Client: The target is a SagB/ThcOx family dehydrogenase from Gammaproteobacteria.

Target sequence: YLSDIGYLEIQGASLFSSPDPGSVRRPYPSGGALYPIEVFLCRLSENTENWQAGTNVYHYLPLSQALEPVATCNTQSLYRSLSGGDSERLGKPHFALVYCIIFEKALFKYRYRGYRMALMETGSMYQNAVLVADQIGLKNRVWAGYTDSYVAKTMNLDQRTVAPLIVQFFGDVNDDKCLQ

Starting minibinder: SNSFDAILEIFMQVFMSDDDDDDDDDKDFERLVKLIVLYIRNNSPESAKRLVRRYLKKRSRERKERLLRVLSSIMSPDDEVYQQVFQIIRDSL

Backbone model:
């Protein structure tokens, strides 16, 4: 409920200290002209030689088709926050995608309808990730057992601007019934 | 394109960024090949060619030859996009 109040006061602030001119259009379609979902990549394996040193949180930029480094986190702390402290059940995932809503883009002018559309878009996106992962032999697991504020703090995200909607783990994950 | 292409781009960059000269993980290589094939089959030929060029930049001749052999075993030689990708790999040798 308090997040609804924040919707009305959200300025055009970016996820970073300098505004990303990423008011760009996303490559994937939505129910209207809105592209309210941002995708973050979180590295969770210790093999990081091919990625920027020390950085393990990236923001996907659809227009440039690039991963932008945005935070450096202790890997275990990052995994603990994304798993909601239940990391022992999930196995040893190699990376995660975090699907986030940006309030200004989704909710300011469309209220609950914009939020509902963002949820449907997120569902479409993570289902596509399931299909690709299955075709390349990569295990995956959709996960909601986290605390939004812990995830946002760990990923260095502005909680007034962005909220994580769902996490999806990939790699050496348990494919069984961890939510049971 | 669409959210499917966005997912493919992210995955390619994940597996491509794990690549170094001593990477002998056959599973990661097989995943990269499957992602390239998904691009070709999804009618994104310019994206497929761009990703192959990015893969080839930091690869040894042995890795490039392996990519060529595996793609040849999977793709029909009559496929126009495959022939374009095959030529890009061959020119990089």

Consultant: All the structures and binding outcomes here are computed, and none is measured.

Client: Is F11Y/S17F predicted to improve the binder?

Consultant: No, it is predicted far worse, with no reliable pose. In the starting design, binder F11 sits among target F95, V132, A133, I136 and F170, while S17 hydrogen-bonds to target W51. Tyrosine may bury a hydroxyl in that greasy pocket, and phenylalanine cannot make serine's side-chain bond. Either could be responsible.

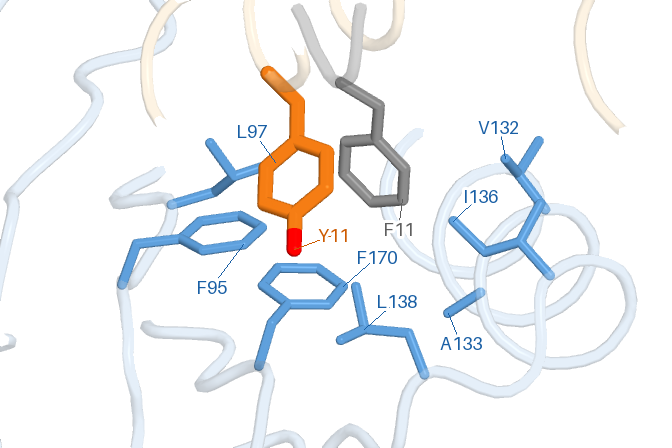
F11Y overlaid on the earlier pose near target F95, V132 and I136, with the old side chain gray, the new one orange and target residues blue. Here and below, any dashes link polar atoms that lie close in one sampled model; the description keeps to bonds found in a majority of the models.

Client: Would K34E/L35T bind less well than the working design?

Consultant: Yes, far less well in the model. Both original side chains, on the binder's second helix, rest against target I136, which their replacements only graze. The pose shifts, and binder F15 loses target L138. Shorter, more polar groups probably cover this hydrophobic patch poorly.

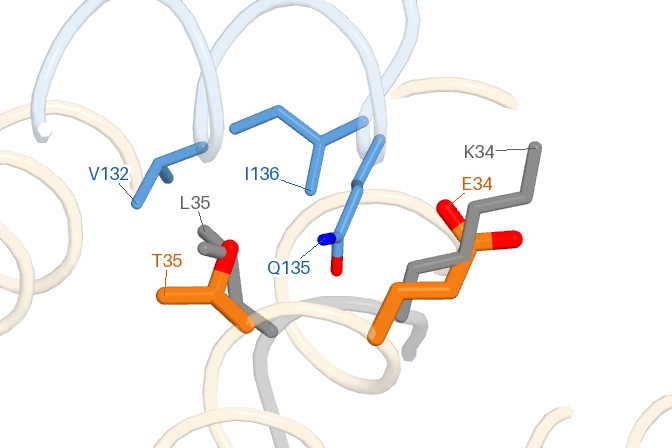
K34E/L35T beside target V132, Q135 and I136.

Client: Where does S3D/F15A fall: stronger, weaker or unchanged?

Consultant: Predicted much weaker, without a dependable pose. On the first helix, binder S3 touches target M125 and hydrogen-bonds to N128, while F15 covers target I136 and L138. Alanine gives up most of that cover, and aspartate adds a charge that may be unwelcome.

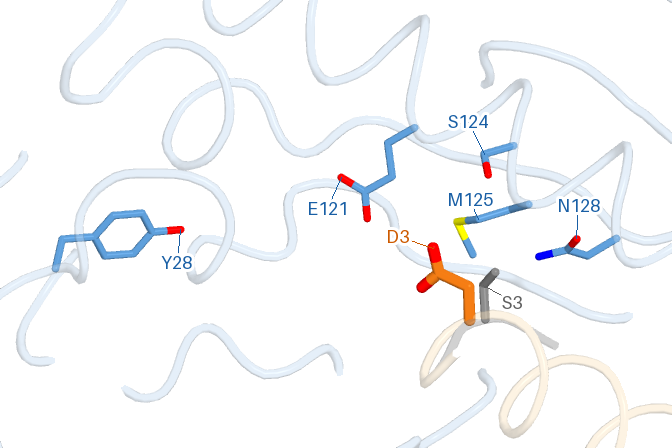
S3D near target E121, M125 and N128.

Client: Does I7A/Q13L make a better binder?

Consultant: Yes, it is predicted better and becomes the working design. Binder Q13 hydrogen-bonds to the backbone of target Q65 and L67. Leucine gives that up but lies against Y60, Q65, A66 and L67. The smaller A7 keeps target N128 and A129 while losing V132.

Elsewhere, binder I10 gains target L97 and F11 gains A129 and L138, though A6 eases off Y60. The first helix may seat more snugly, but neither replacement can be credited alone.

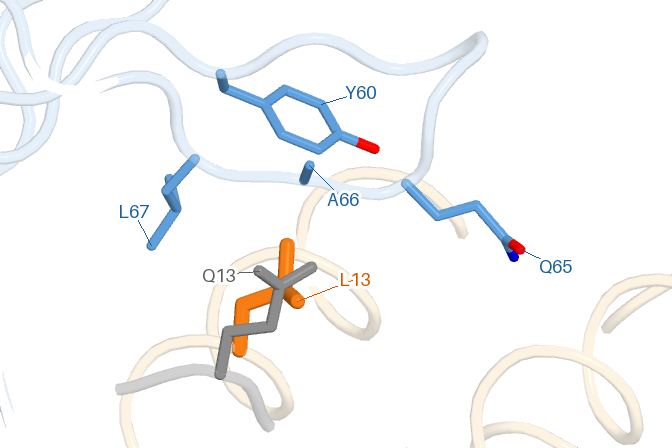
Q13L against target Y60, Q65, A66 and L67.

Client: Would A6K/R50D weaken binding?

Consultant: Yes, greatly by prediction, and no convincing pose emerges. Binder A6 only brushes target Y60, and lysine may crowd that spot. R50, on the binder's third helix, hydrogen-bonds to target Q65, a role that short, acidic aspartate is unlikely to fill.

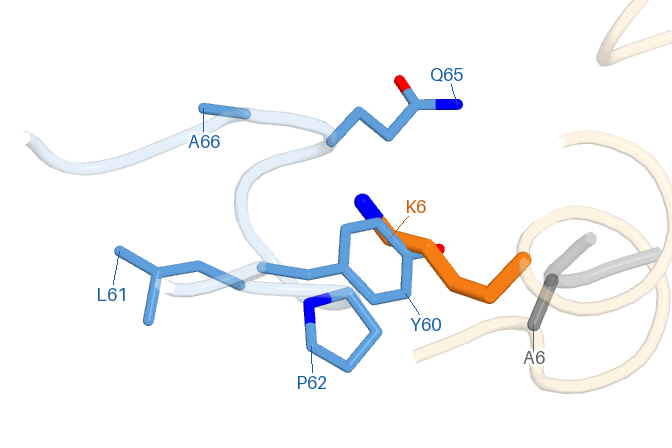
A6K overlaid on the earlier pose near target Y60, P62 and Q65.

Client: Is L8W/S17Q stronger, weaker or the same?

Consultant: Much weaker in the prediction, with the pose uncertain. Binder L8 leans on target V132, and S17 by now just skims target N50. Both replacements add bulk, so crowding is plausible, though the contacts do not establish a cause.

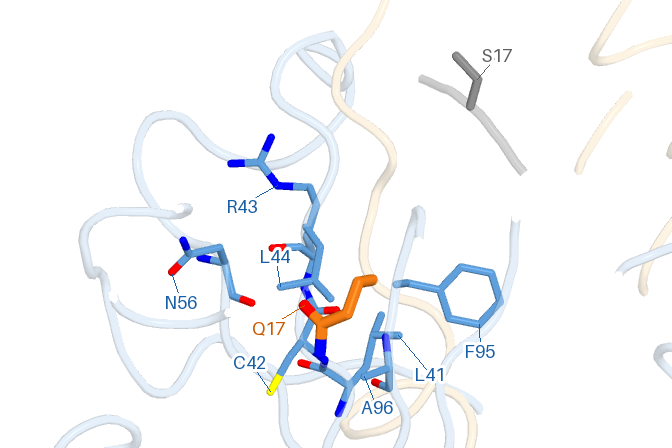
S17Q overlaid on the earlier pose near target L41, R43 and F95.

Client: Is V14I/R31M expected to bind better?

Consultant: No, it is expected to be far worse. Binder I14 touches target L41 and F95, as valine does. M31 keeps arginine's contact with target I136 and L138 but loses its hydrogen bonds to the I136 and G137 backbone.

Binder S3 gains a bond to target E121, but F11 loses A133, and binder Y39 and S47 lose their bonds to target Q65. The missing polar anchors may matter, as may isoleucine's extra bulk.

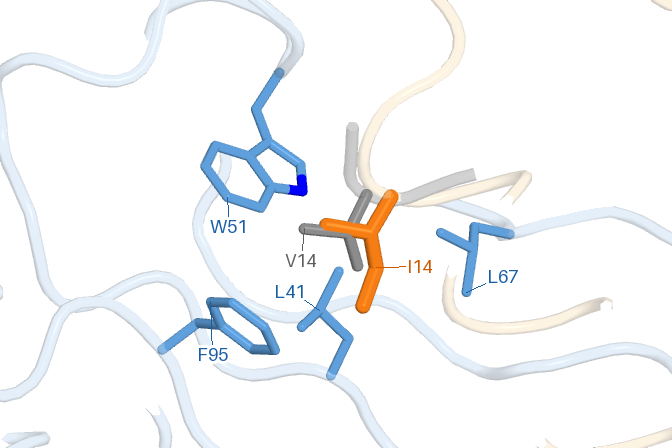
V14I among target L41, W51, L67 and F95.

Client: Would I10V/L38K bind less well?

Consultant: Yes, the model puts it far behind and cannot place it reliably. Binder I10 fits against target V39, Y60 and L97, and L38 against target Q135. Valine may leave a gap, while lysine puts a charge where a nonpolar side chain makes contact.

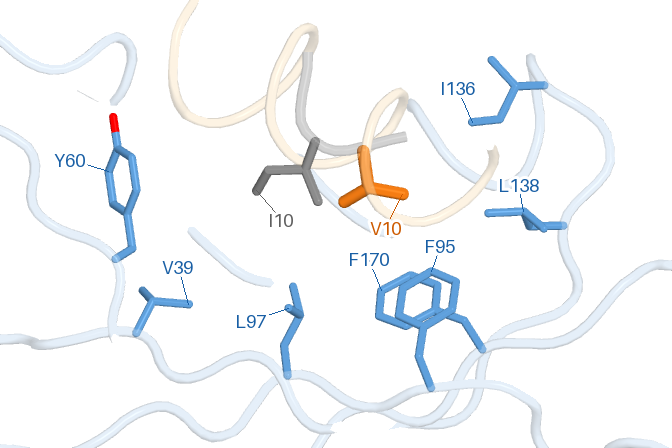
I10V near target V39, Y60 and L97.

Client: How would you class L13F/K34M: gain, loss or no change?

Consultant: A large predicted loss, with no trustworthy pose. Binder L13 lies along target Y60 and Q65 through L67, where a rigid ring may not fit. Methionine could in principle cover target I136 as binder K34 does, but it removes a charge. Their effects cannot be separated.

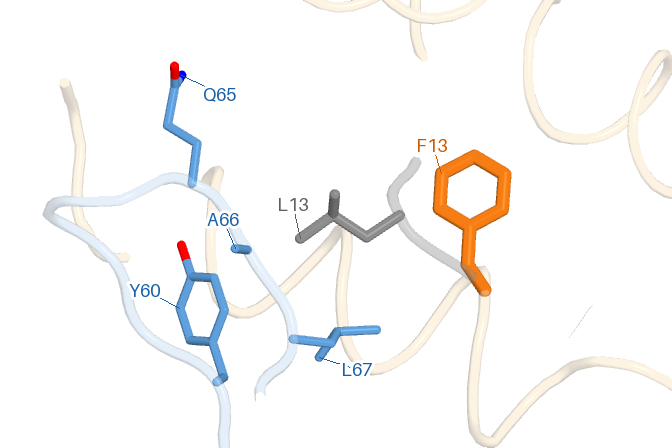
L13F overlaid on the earlier pose beside target Y60, Q65, A66 and L67.

Client: Does A7Y/D19Q come out ahead?

Consultant: No, it is predicted far worse. Binder Y7 keeps alanine's partners, adds target L97, Y99, M125 and V132, and hydrogen-bonds to Y99 and the M125 backbone. In the binder's loop, Q19 bonds to target N47, E49 and N50, where aspartate simply rests on N50.

However, binder S3 loses target M125, F4 loses N128 and I10 loses V39. The large ring may wedge the helix out of its seat, so new contacts need not mean a better fit.

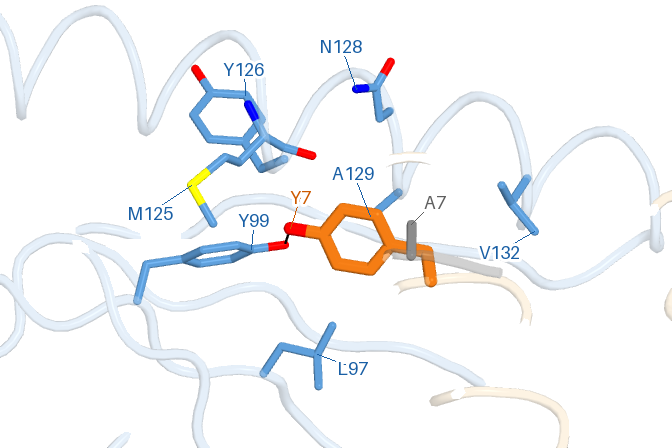
A7Y among target L97, Y99, M125 and N128.

Client: Would E9V/F11Y fall behind the working design?

Consultant: Yes, far behind in predicted binding, with no settled pose. Valine cannot reproduce the hydrogen bonds from binder E9 to target Y60 and Q65. Tyrosine again brings a hydroxyl to the nonpolar pocket around target F95, which looks unfavorable, although it is never tried alone.

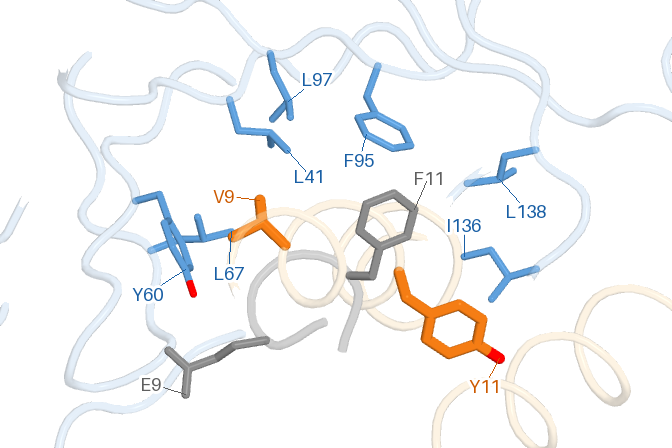
E9V/F11Y near target Y60, F95 and I136.

Client: Is D19E/R31M stronger, weaker or level?

Consultant: Predicted weaker, though less drastically. Binder E19 only grazes target E49 and N50, loosening aspartate's contact. M31 retains target I136 but loses L138 and the backbone bonds. Binder S47 and R54 also lose bonds to target Q65 and S64, respectively. Both R31M variants decline, which suggests that arginine's bonds are useful.

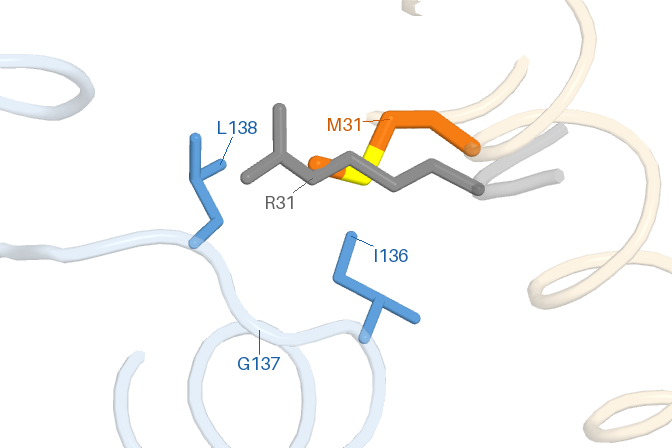
R31M beside target I136, G137 and L138.

Client: Is F11W/R50M predicted to be an improvement?

Consultant: No, it is predicted far worse and lacks a credible pose. Tryptophan may overfill the pocket that binder F11 occupies between target F95, I136 and F170. Methionine also gives up the hydrogen bond from binder R50 to target Q65.

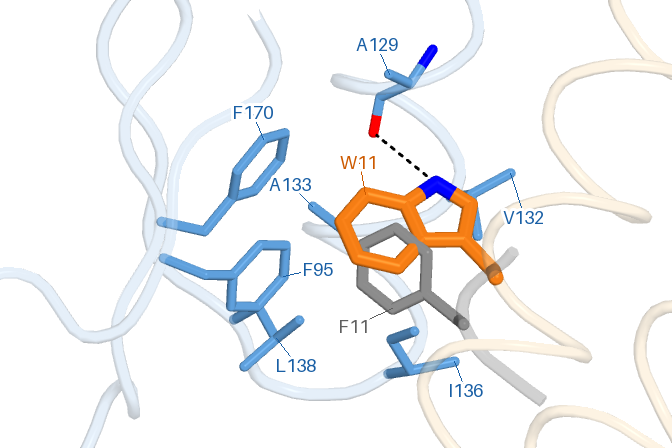
F11W among target F95, V132, I136 and F170.

Client: Would F4S/D19N reduce binding?

Consultant: Yes, sharply in the model. Binder F4 covers target N128 and V132, whereas serine scarcely reaches N128. Binder N19 lets go of target N50. Although A7 picks up V132, L13 loses Q65 and R31 loses its bonds to the target backbone. The ring may help steady the whole helix.

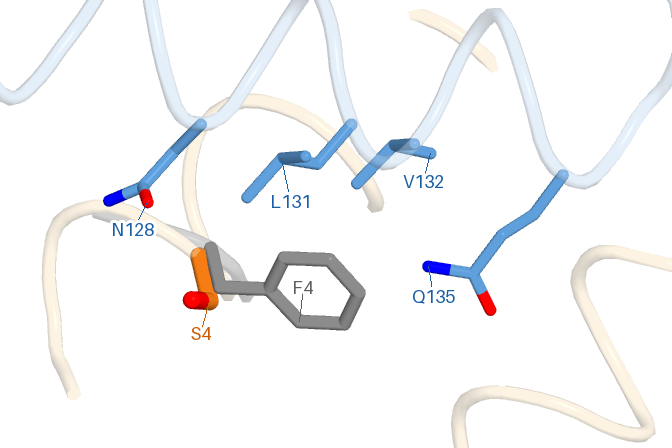
F4S near target N128, L131 and V132.

Client: Which is D19V/D20S: stronger, weaker or unchanged?

Consultant: Predicted stronger, so it is carried forward. Binder V19 hydrogen-bonds through its backbone to target N50, and S20 brushes N50 where D20 has no steady contact. Binder A6 and A7 regain target Y60 and V132, while F11 loses A129 and Y39 loses its bond to Q65.

The acidic loop may settle better against the target with these side chains. Charge removal at position 19 is no guarantee, since the D19Q and D19N variants fare badly alongside their other replacements.

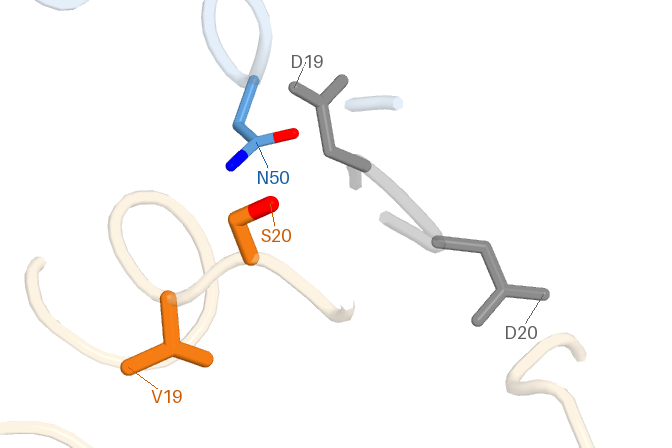
D19V/D20S near target N50, with the old binder overlaid on the new pose.

Client: Which design is best overall?

Consultant: The one carrying I7A/Q13L/D19V/D20S. It is predicted to bind far better than the start, with a confidently modelled interface.

Its sequence: SNSFDAALEIFMLVFMSDVSDDDDDDKDFERLVKLIVLYIRNNSPESAKRLVRRYLKKRSRERKERLLRVLSSIMSPDDEVYQQVFQIIRDSL

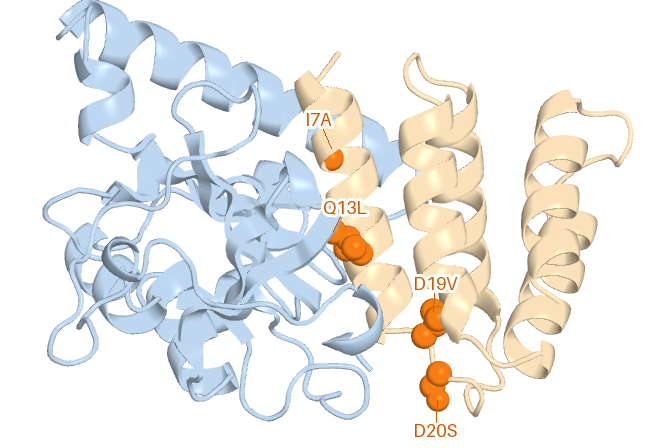
The final complex, with the target pale blue, the binder pale orange and the side chains that differ from the start as orange spheres.

Client: What does this target want from a binder?

Consultant: The predictions favor a closely fitted hydrophobic face on the first helix. Binder F11 fills the pocket around target F95, V132 and I136, flanked by I10, V14 and F15, with F4 and L8 on V132. Small alanine suits position 7, and leucine suits position 13. On the second helix, K34, L35 and L38 cover target I136 and Q135.

Around that core they favor hydrogen-bonding side chains: binder S3 to target N128, E9 to Y60 and Q65, R31 to the I136 and G137 backbone, and R50 to Q65. Uncharged V19 and S20 suit the loop near target N50.

They disfavor larger rings at binder positions 7, 11 and 13, trimming F4, I10 or F15, and removing the polar anchors. Because every step pairs replacements, each single-position preference remains an inference.